# Mutations in a minibinder against 3-hydroxyacyl-CoA dehydrogenase

Target sequence: MMINVQTVAVIGSGTMGAGIAEVAASHGHQVLLYDISAEALTRAIDGIHARLNSRVTRGKLTAETCERTLKRLIPVTDIHALAAADLVIEAASERLEVKKALFAQLAEVCPPQTLLTTNTSSISITAIAAEVKILNVLRGCIFLTRHR

Starting binder sequence: SKEEKLKEIKEDLEATEEFIKFLEENPNNKENAFILDVIFYIIVVKAEKHIGEGVFDEGKEEPLFENPENIKLKKEVLKEVREELKKKIEELSQ

The target was 3-hydroxyacyl-CoA dehydrogenase from Enterobacteriaceae, possibly a single domain of it. The 94-residue binder began with its second helix across a largely hydrophobic surface that included target Met16, Ile20, Ala24 and Leu87. Its first helix met target Ile125 and Ile128, and its third reached target Ser26, His27 and Arg58.

All structures and binding outcomes here were predicted by computer from a model's scoring of the interface, not measured. Each candidate was built from and compared with the reference, the best design up to that point.

## V38Y and L64A

The candidate carrying V38Y and L64A came out behind the starting design in the prediction. In helix 2, Tyr38 kept valine's contact with target Ile20 and added Ile89, while Ala64 in helix 3 gave up leucine's packing against target Ser26 and His27. Binder Phe34, Tyr41 and Ile42 also lost contacts. The large ring may have crowded its neighbours, though its effect could not be separated from the shortening of Leu64.

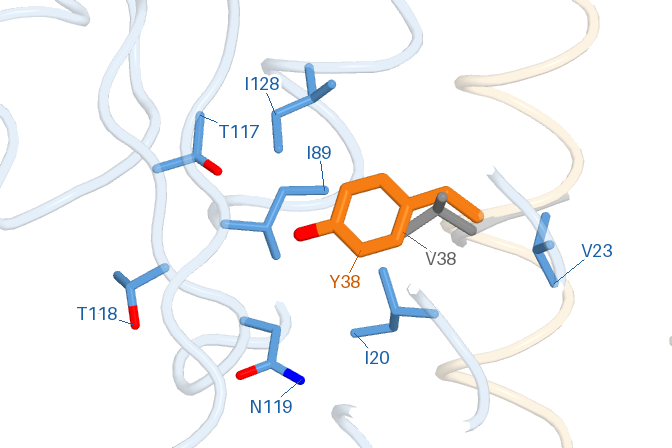
V38Y near target Ile20 and Ile89, with the old side chain in gray, the new one in orange and target residues in blue. These views use one predicted model apiece and draw its polar contacts as dashes; the discussion ignores those that don't recur across predictions.

## D37S and I39K

With D37S and I39K in helix 2, the modelled interface held about level, and the reference stayed. Ser37 preserved aspartate's hydrogen bond and packing with target His27. Lys39 exchanged isoleucine's contact with target Ile128 for packing on Ile125 and a hydrogen bond to the Ile123 backbone, apparently an even trade.

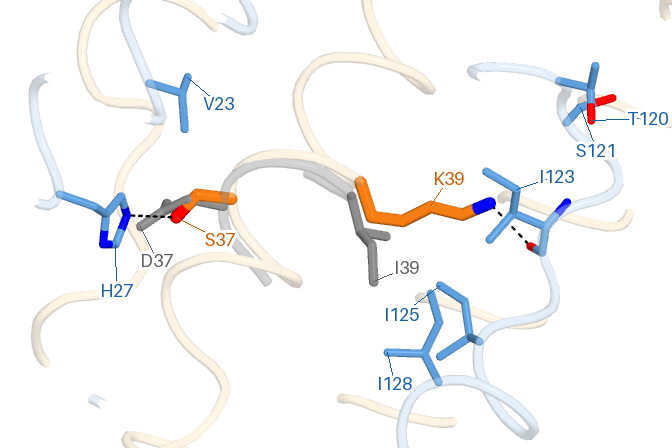
D37S and I39K with target His27, Ile123, Ile125 and Ile128.

## F19A and D37L

Together, F19A and D37L were expected to reduce affinity. Binder position 19, in helix 1, only grazed target Ile125 with either side chain. Leucine at position 37 could not supply the hydrogen bond to target His27 and lay against target Val5 in a different pose. Losing that polar anchor was a plausible cause, although removing the Phe19 ring may also have disturbed the binder.

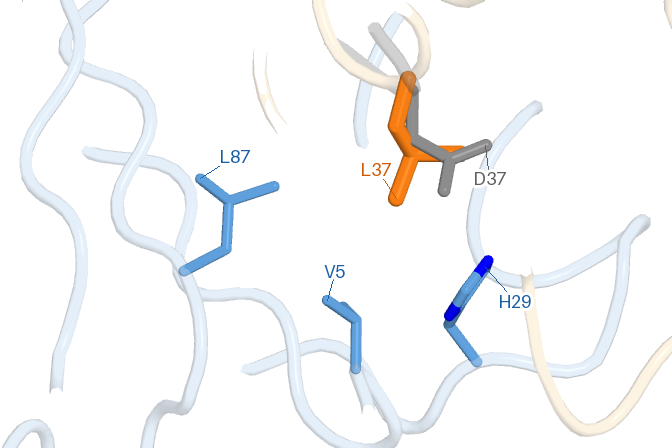
D37L near target Val5, His29 and Leu87, with the old binder laid onto the new pose.

## E18F

E18F left the prediction essentially unchanged and was not kept. Glu18 in helix 1 had rested against target Ile125, whereas phenylalanine found no consistent partner. That contact therefore seemed to matter little in this pose.

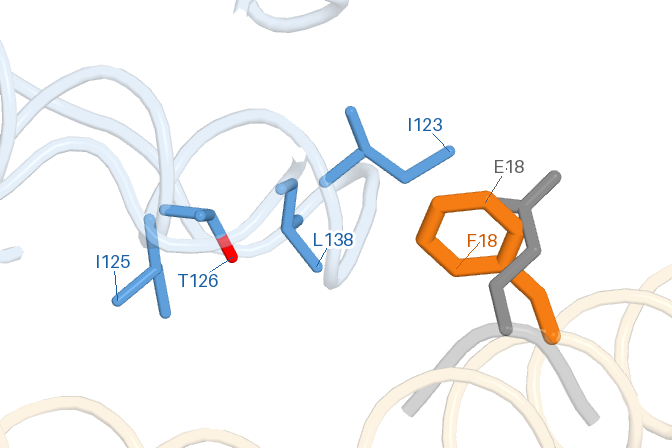
E18F with target Ile123, Ile125 and Leu138.

## L64R

The L64R candidate was on a par with the reference by the score and did not replace it. Arginine retained leucine's packing on target His27 and replaced its packing on Ser26 with a hydrogen bond to that residue's backbone. Its long aliphatic stem could probably stand in for leucine in a way that alanine could not.

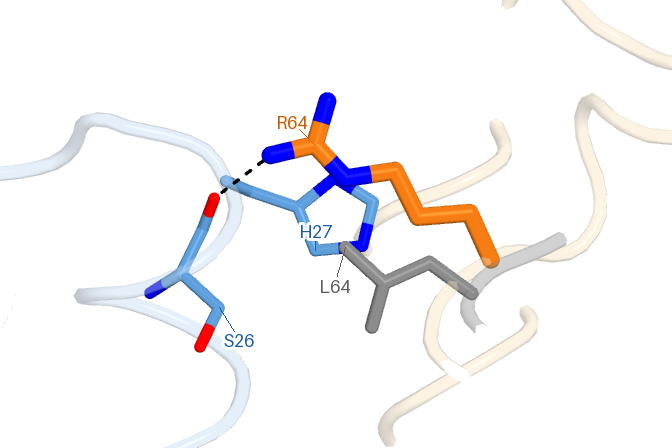
L64R beside target Ser26 and His27.

## I35M and I39T

With I35M and I39T, the modelled interface improved, and this candidate became the reference. The helix 2 isoleucines had packed against target Ile134 and Ile128, respectively. Met35 only brushed target Leu87, and Thr39 lightly touched target Ile125 and Ile128, so direct contacts did not explain the gain. Binder Lys46 acquired a hydrogen bond to the backbone of target Thr120, suggesting that the pair let the helix settle more favorably.

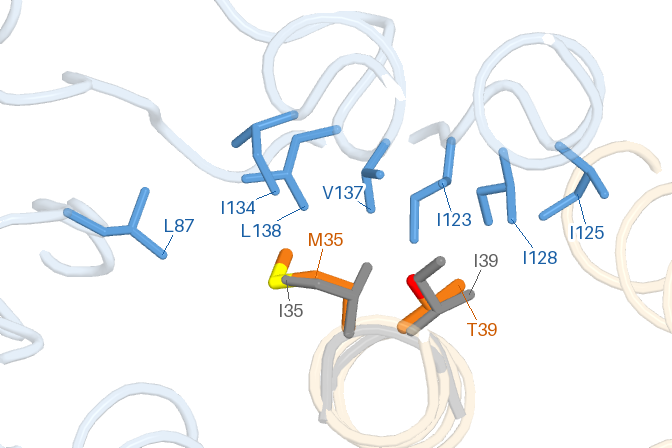
I35M and I39T among target Leu87, Ile125, Ile128 and Ile134.

## Y41F and V45T

Adding Y41F and V45T put the candidate ahead in the prediction, and both mutations were carried forward. Phe41 lost tyrosine's hydrogen bond to the backbone of target Thr15, kept its packing on Met16 and Gly19, and added Ile20. Thr45, similar in shape to valine, stayed on target Met16. Binder Ile42 gained contact with target Asn119, while the Lys46 bond to target Thr120 and the Leu64 contact with target Ser26 disappeared. A ring without a hydroxyl may have suited this nonpolar patch, but neither mutation was tested alone.

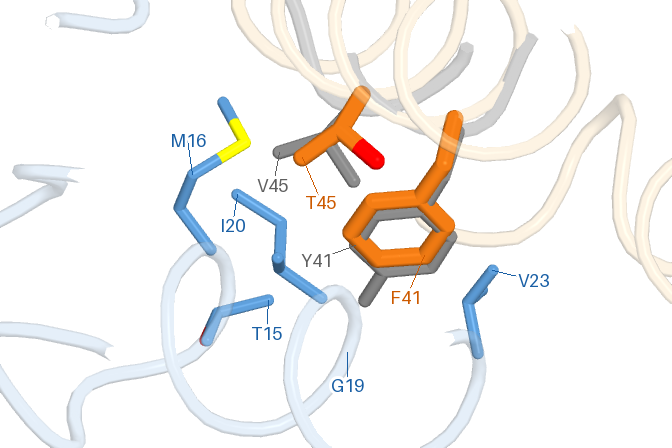
Y41F and V45T with target Thr15, Met16, Gly19 and Ile20.

## D37N

D37N was inferior by the score. Asparagine still hydrogen-bonded to target His27, but no longer packed against it, and the pose moved. Loss of charge was at most a partial explanation, since neutral serine had been tolerated alongside I39K. The common thread may have been fit, as the tolerated residues both bonded to and packed against the histidine in these comparisons.

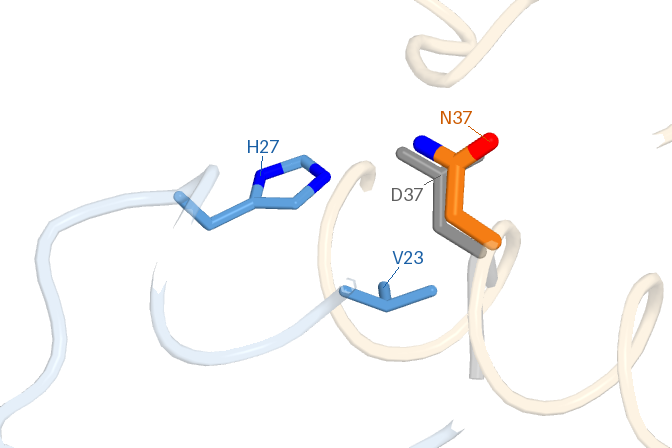
D37N beside target Val23 and His27.

## A33L and E61L

When A33L and E61L were combined, the modelled interface deteriorated. Binder position 33, in helix 2, remained at the fringe of target His27. In helix 3, Leu61 forfeited glutamate's salt bridge with target Arg58 and found no substitute. Binder Glu62 formed bridges to target Arg55 and Arg58, and binder Leu64 reached target Val23, but these apparently did not compensate. A hydrocarbon side chain was probably a poor match for this basic patch.

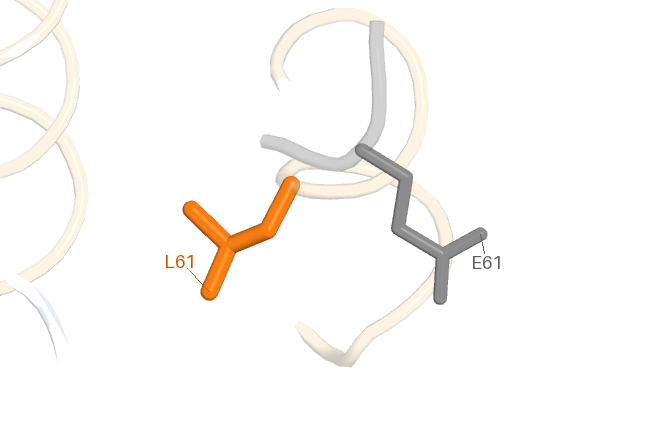
E61L with the old binder laid onto the new pose and no target residue near enough to draw.

## K72E

The charge reversal K72E was expected to enhance affinity, and it joined the reference. Neither residue at this helix 4 position made a lasting contact with the target, so the effect appeared indirect. The pose shifted, bringing binder Glu61 into a salt bridge with target Arg55, Leu64 onto target Val23 and Phe65 onto target Glu22. Binder Glu31 left target Met2. The more negative charge may have helped seat helix 3 against the target's arginines.

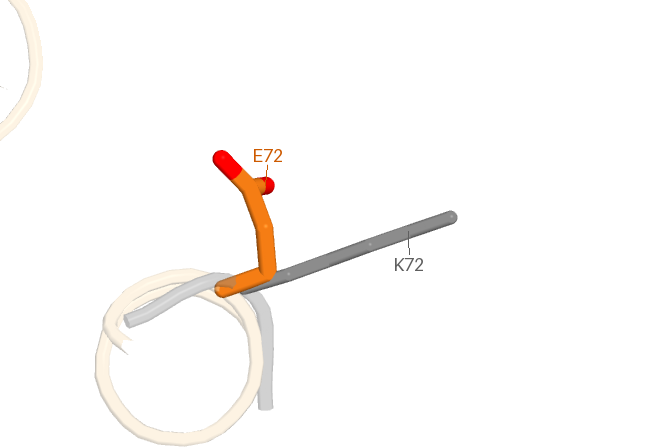
K72E, with no target residue close enough to be shown.

## L36S and K46S

L36S with K46S fell behind the new reference in the prediction. Binder position 36 had no stable target partner before or after. Lys46, which by now hydrogen-bonded to the backbone of target Asn119, became a short serine that only skimmed target Met16. The pose shifted, and binder Phe41, Glu61 and Leu64 lost contacts. Lysine's reach may have mattered, although Leu36 could also have supported the binder's fold.

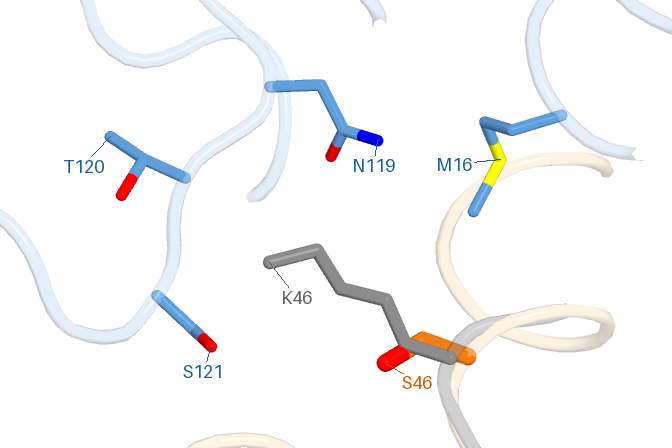
K46S with target Met16, Asn119 and Thr120.

## M35I and E66Y

With M35I and E66Y, the modelled interface deteriorated sharply. Met35 had come to lie against target Leu144, and the restored isoleucine met Leu138 instead. Glu66 in helix 3 had formed a salt bridge with target Arg58 and packed on Lys60, whereas tyrosine hydrogen-bonded to target Glu22 and leaned on Glu22 and Arg55. Despite some new contacts in the shifted pose, binder Glu61 lost its salt bridges to target Arg55 and Arg58. Disruption of this charged network was a likely cause, though M35I may have contributed.

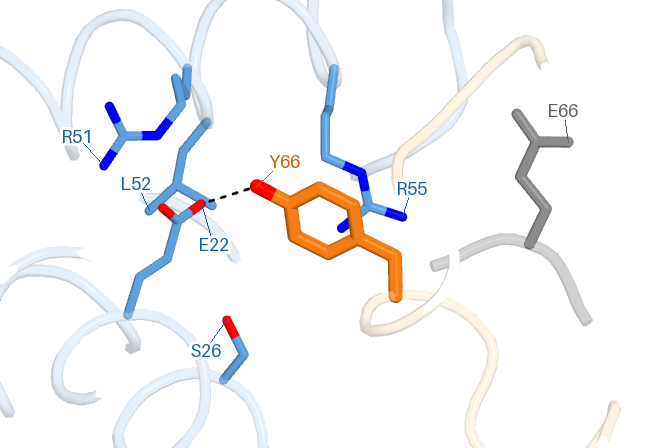
E66Y near target Glu22 and Arg55, with the old binder laid onto the new pose.

## E14D

E14D was predicted to reduce affinity. Glu14 in helix 1 had formed a salt bridge with target Arg139, while aspartate made no persistent contact. Because the charge was unchanged, the side chain was probably just too short. The pose also shifted, costing binder Glu61, Leu64 and Phe65 the contacts gained with K72E.

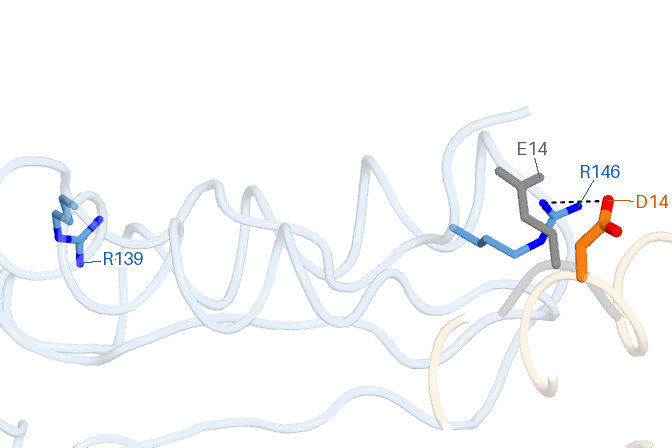
E14D with target Arg139 and Arg146.

## F22I and L64V

The combination of F22I and L64V proved inferior by the score. Ile22 in helix 1 lost the ring's contact with target Thr145, and Val64 sat against target His27 instead of Val23. As the pose moved, binder Phe65 left target Glu22 and Val23, and binder Glu61 parted from target Arg55. Both replacements were smaller and beta-branched, so either may have lacked the necessary reach or suited its helix less well.

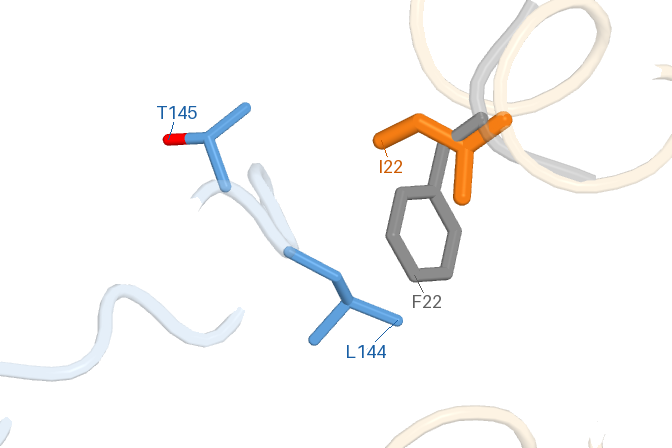
F22I beside target Leu144 and Thr145.

## E11H and N32I

The candidate with E11H and N32I came out far behind in the prediction. Glu11 in helix 1 had only grazed target Ser121 and Ser122, and histidine packed on Ser121. The binder's loop residue Asn32 had lightly touched target Met1 and Arg148, while isoleucine held no contact. These small local differences hardly explained so large a drop. The accompanying shift in pose, which broke the salt bridges from binder Glu61 to target Arg55 and Arg58, may have mattered more.

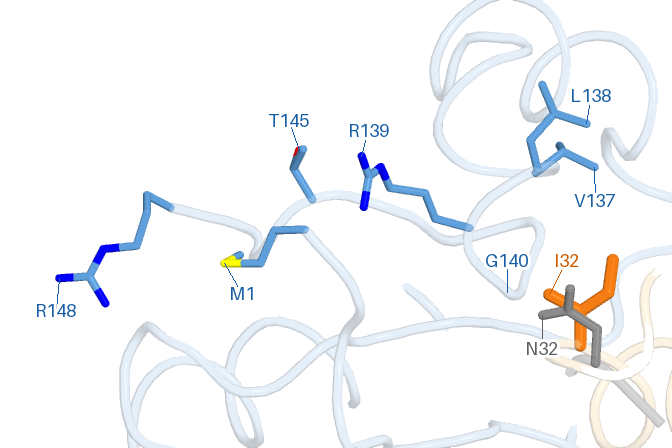
N32I with target Met1, Arg139 and Arg148.

## F65Y

F65Y was expected to reduce affinity greatly. Phe65 in helix 3 had nestled among target Glu22, Val23, Ser26 and Arg55, but tyrosine kept no steady hold on the target. The pose shifted, and binder Glu61, Leu64 and Glu66 lost contacts with target Arg55, Val23 and Arg58, respectively. The site probably had no room or suitable partner for the added hydroxyl.

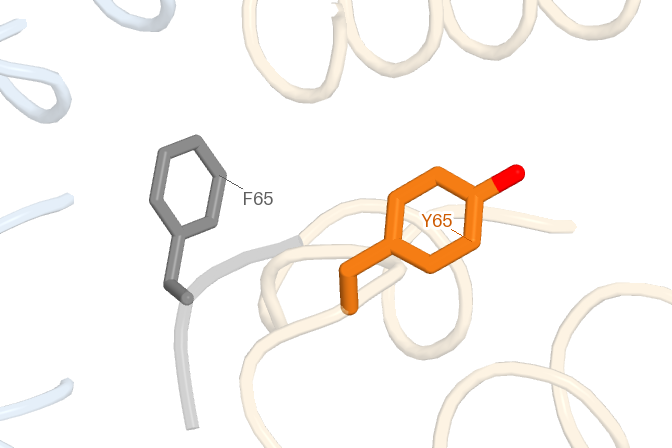
F65Y with the old binder laid onto the new pose and no target residue within drawing range.

## The final design

The best design was the K72E candidate, which carried I35M, I39T, Y41F, V45T and K72E. It was far superior to the start by the score, and its interface was predicted with confidence.

Final binder sequence: SKEEKLKEIKEDLEATEEFIKFLEENPNNKENAFMLDVTFFIIVTKAEKHIGEGVFDEGKEEPLFENPENIELKKEVLKEVREELKKKIEELSQ

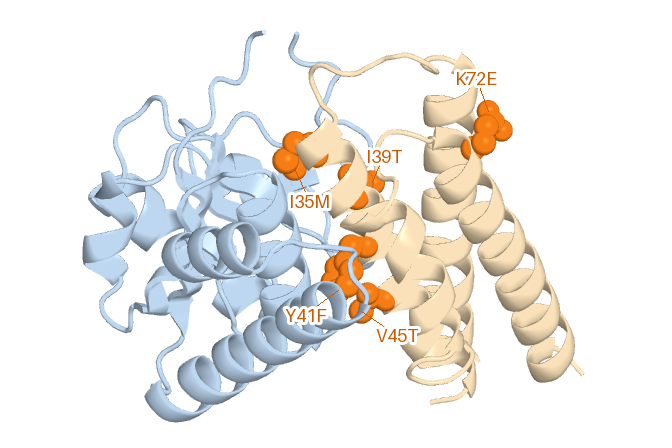
The final complex, with the target in pale blue, the binder in pale orange and side chains that differ from the start as orange spheres.

## What the target wants from a binder

The predictions favored a hydrophobic face on helix 2. Binder Phe34 lay among target Val8, Ala24, His27, His29 and Leu87, while binder Val38, Phe41, Ile42 and Thr45 covered target Met16 and Ile20. Hydrogen bonds flanked this face, from binder Asp37 to target His27 and from binder Lys46 to the backbone of target Asn119. Met35 with Thr39, and Phe41 with Thr45, showed their benefit only as pairs.

On helix 3, the favored arrangement was phenylalanine at position 65, a side chain with at least leucine's reach at 64, and glutamates at 61 and 66 facing target Arg55 and Arg58. Binder Glu72 helped without touching the target. On helix 1, position 14 appeared to need glutamate's length to reach target Arg139.

The clearest mutations to avoid were the seemingly conservative F65Y, E14D and D37N, each unfavorable alone. Paired mutations argued more tentatively against removing the acids at binder positions 61 and 66, enlarging Val38, shortening Phe22 or Lys46, or combining E11H with N32I.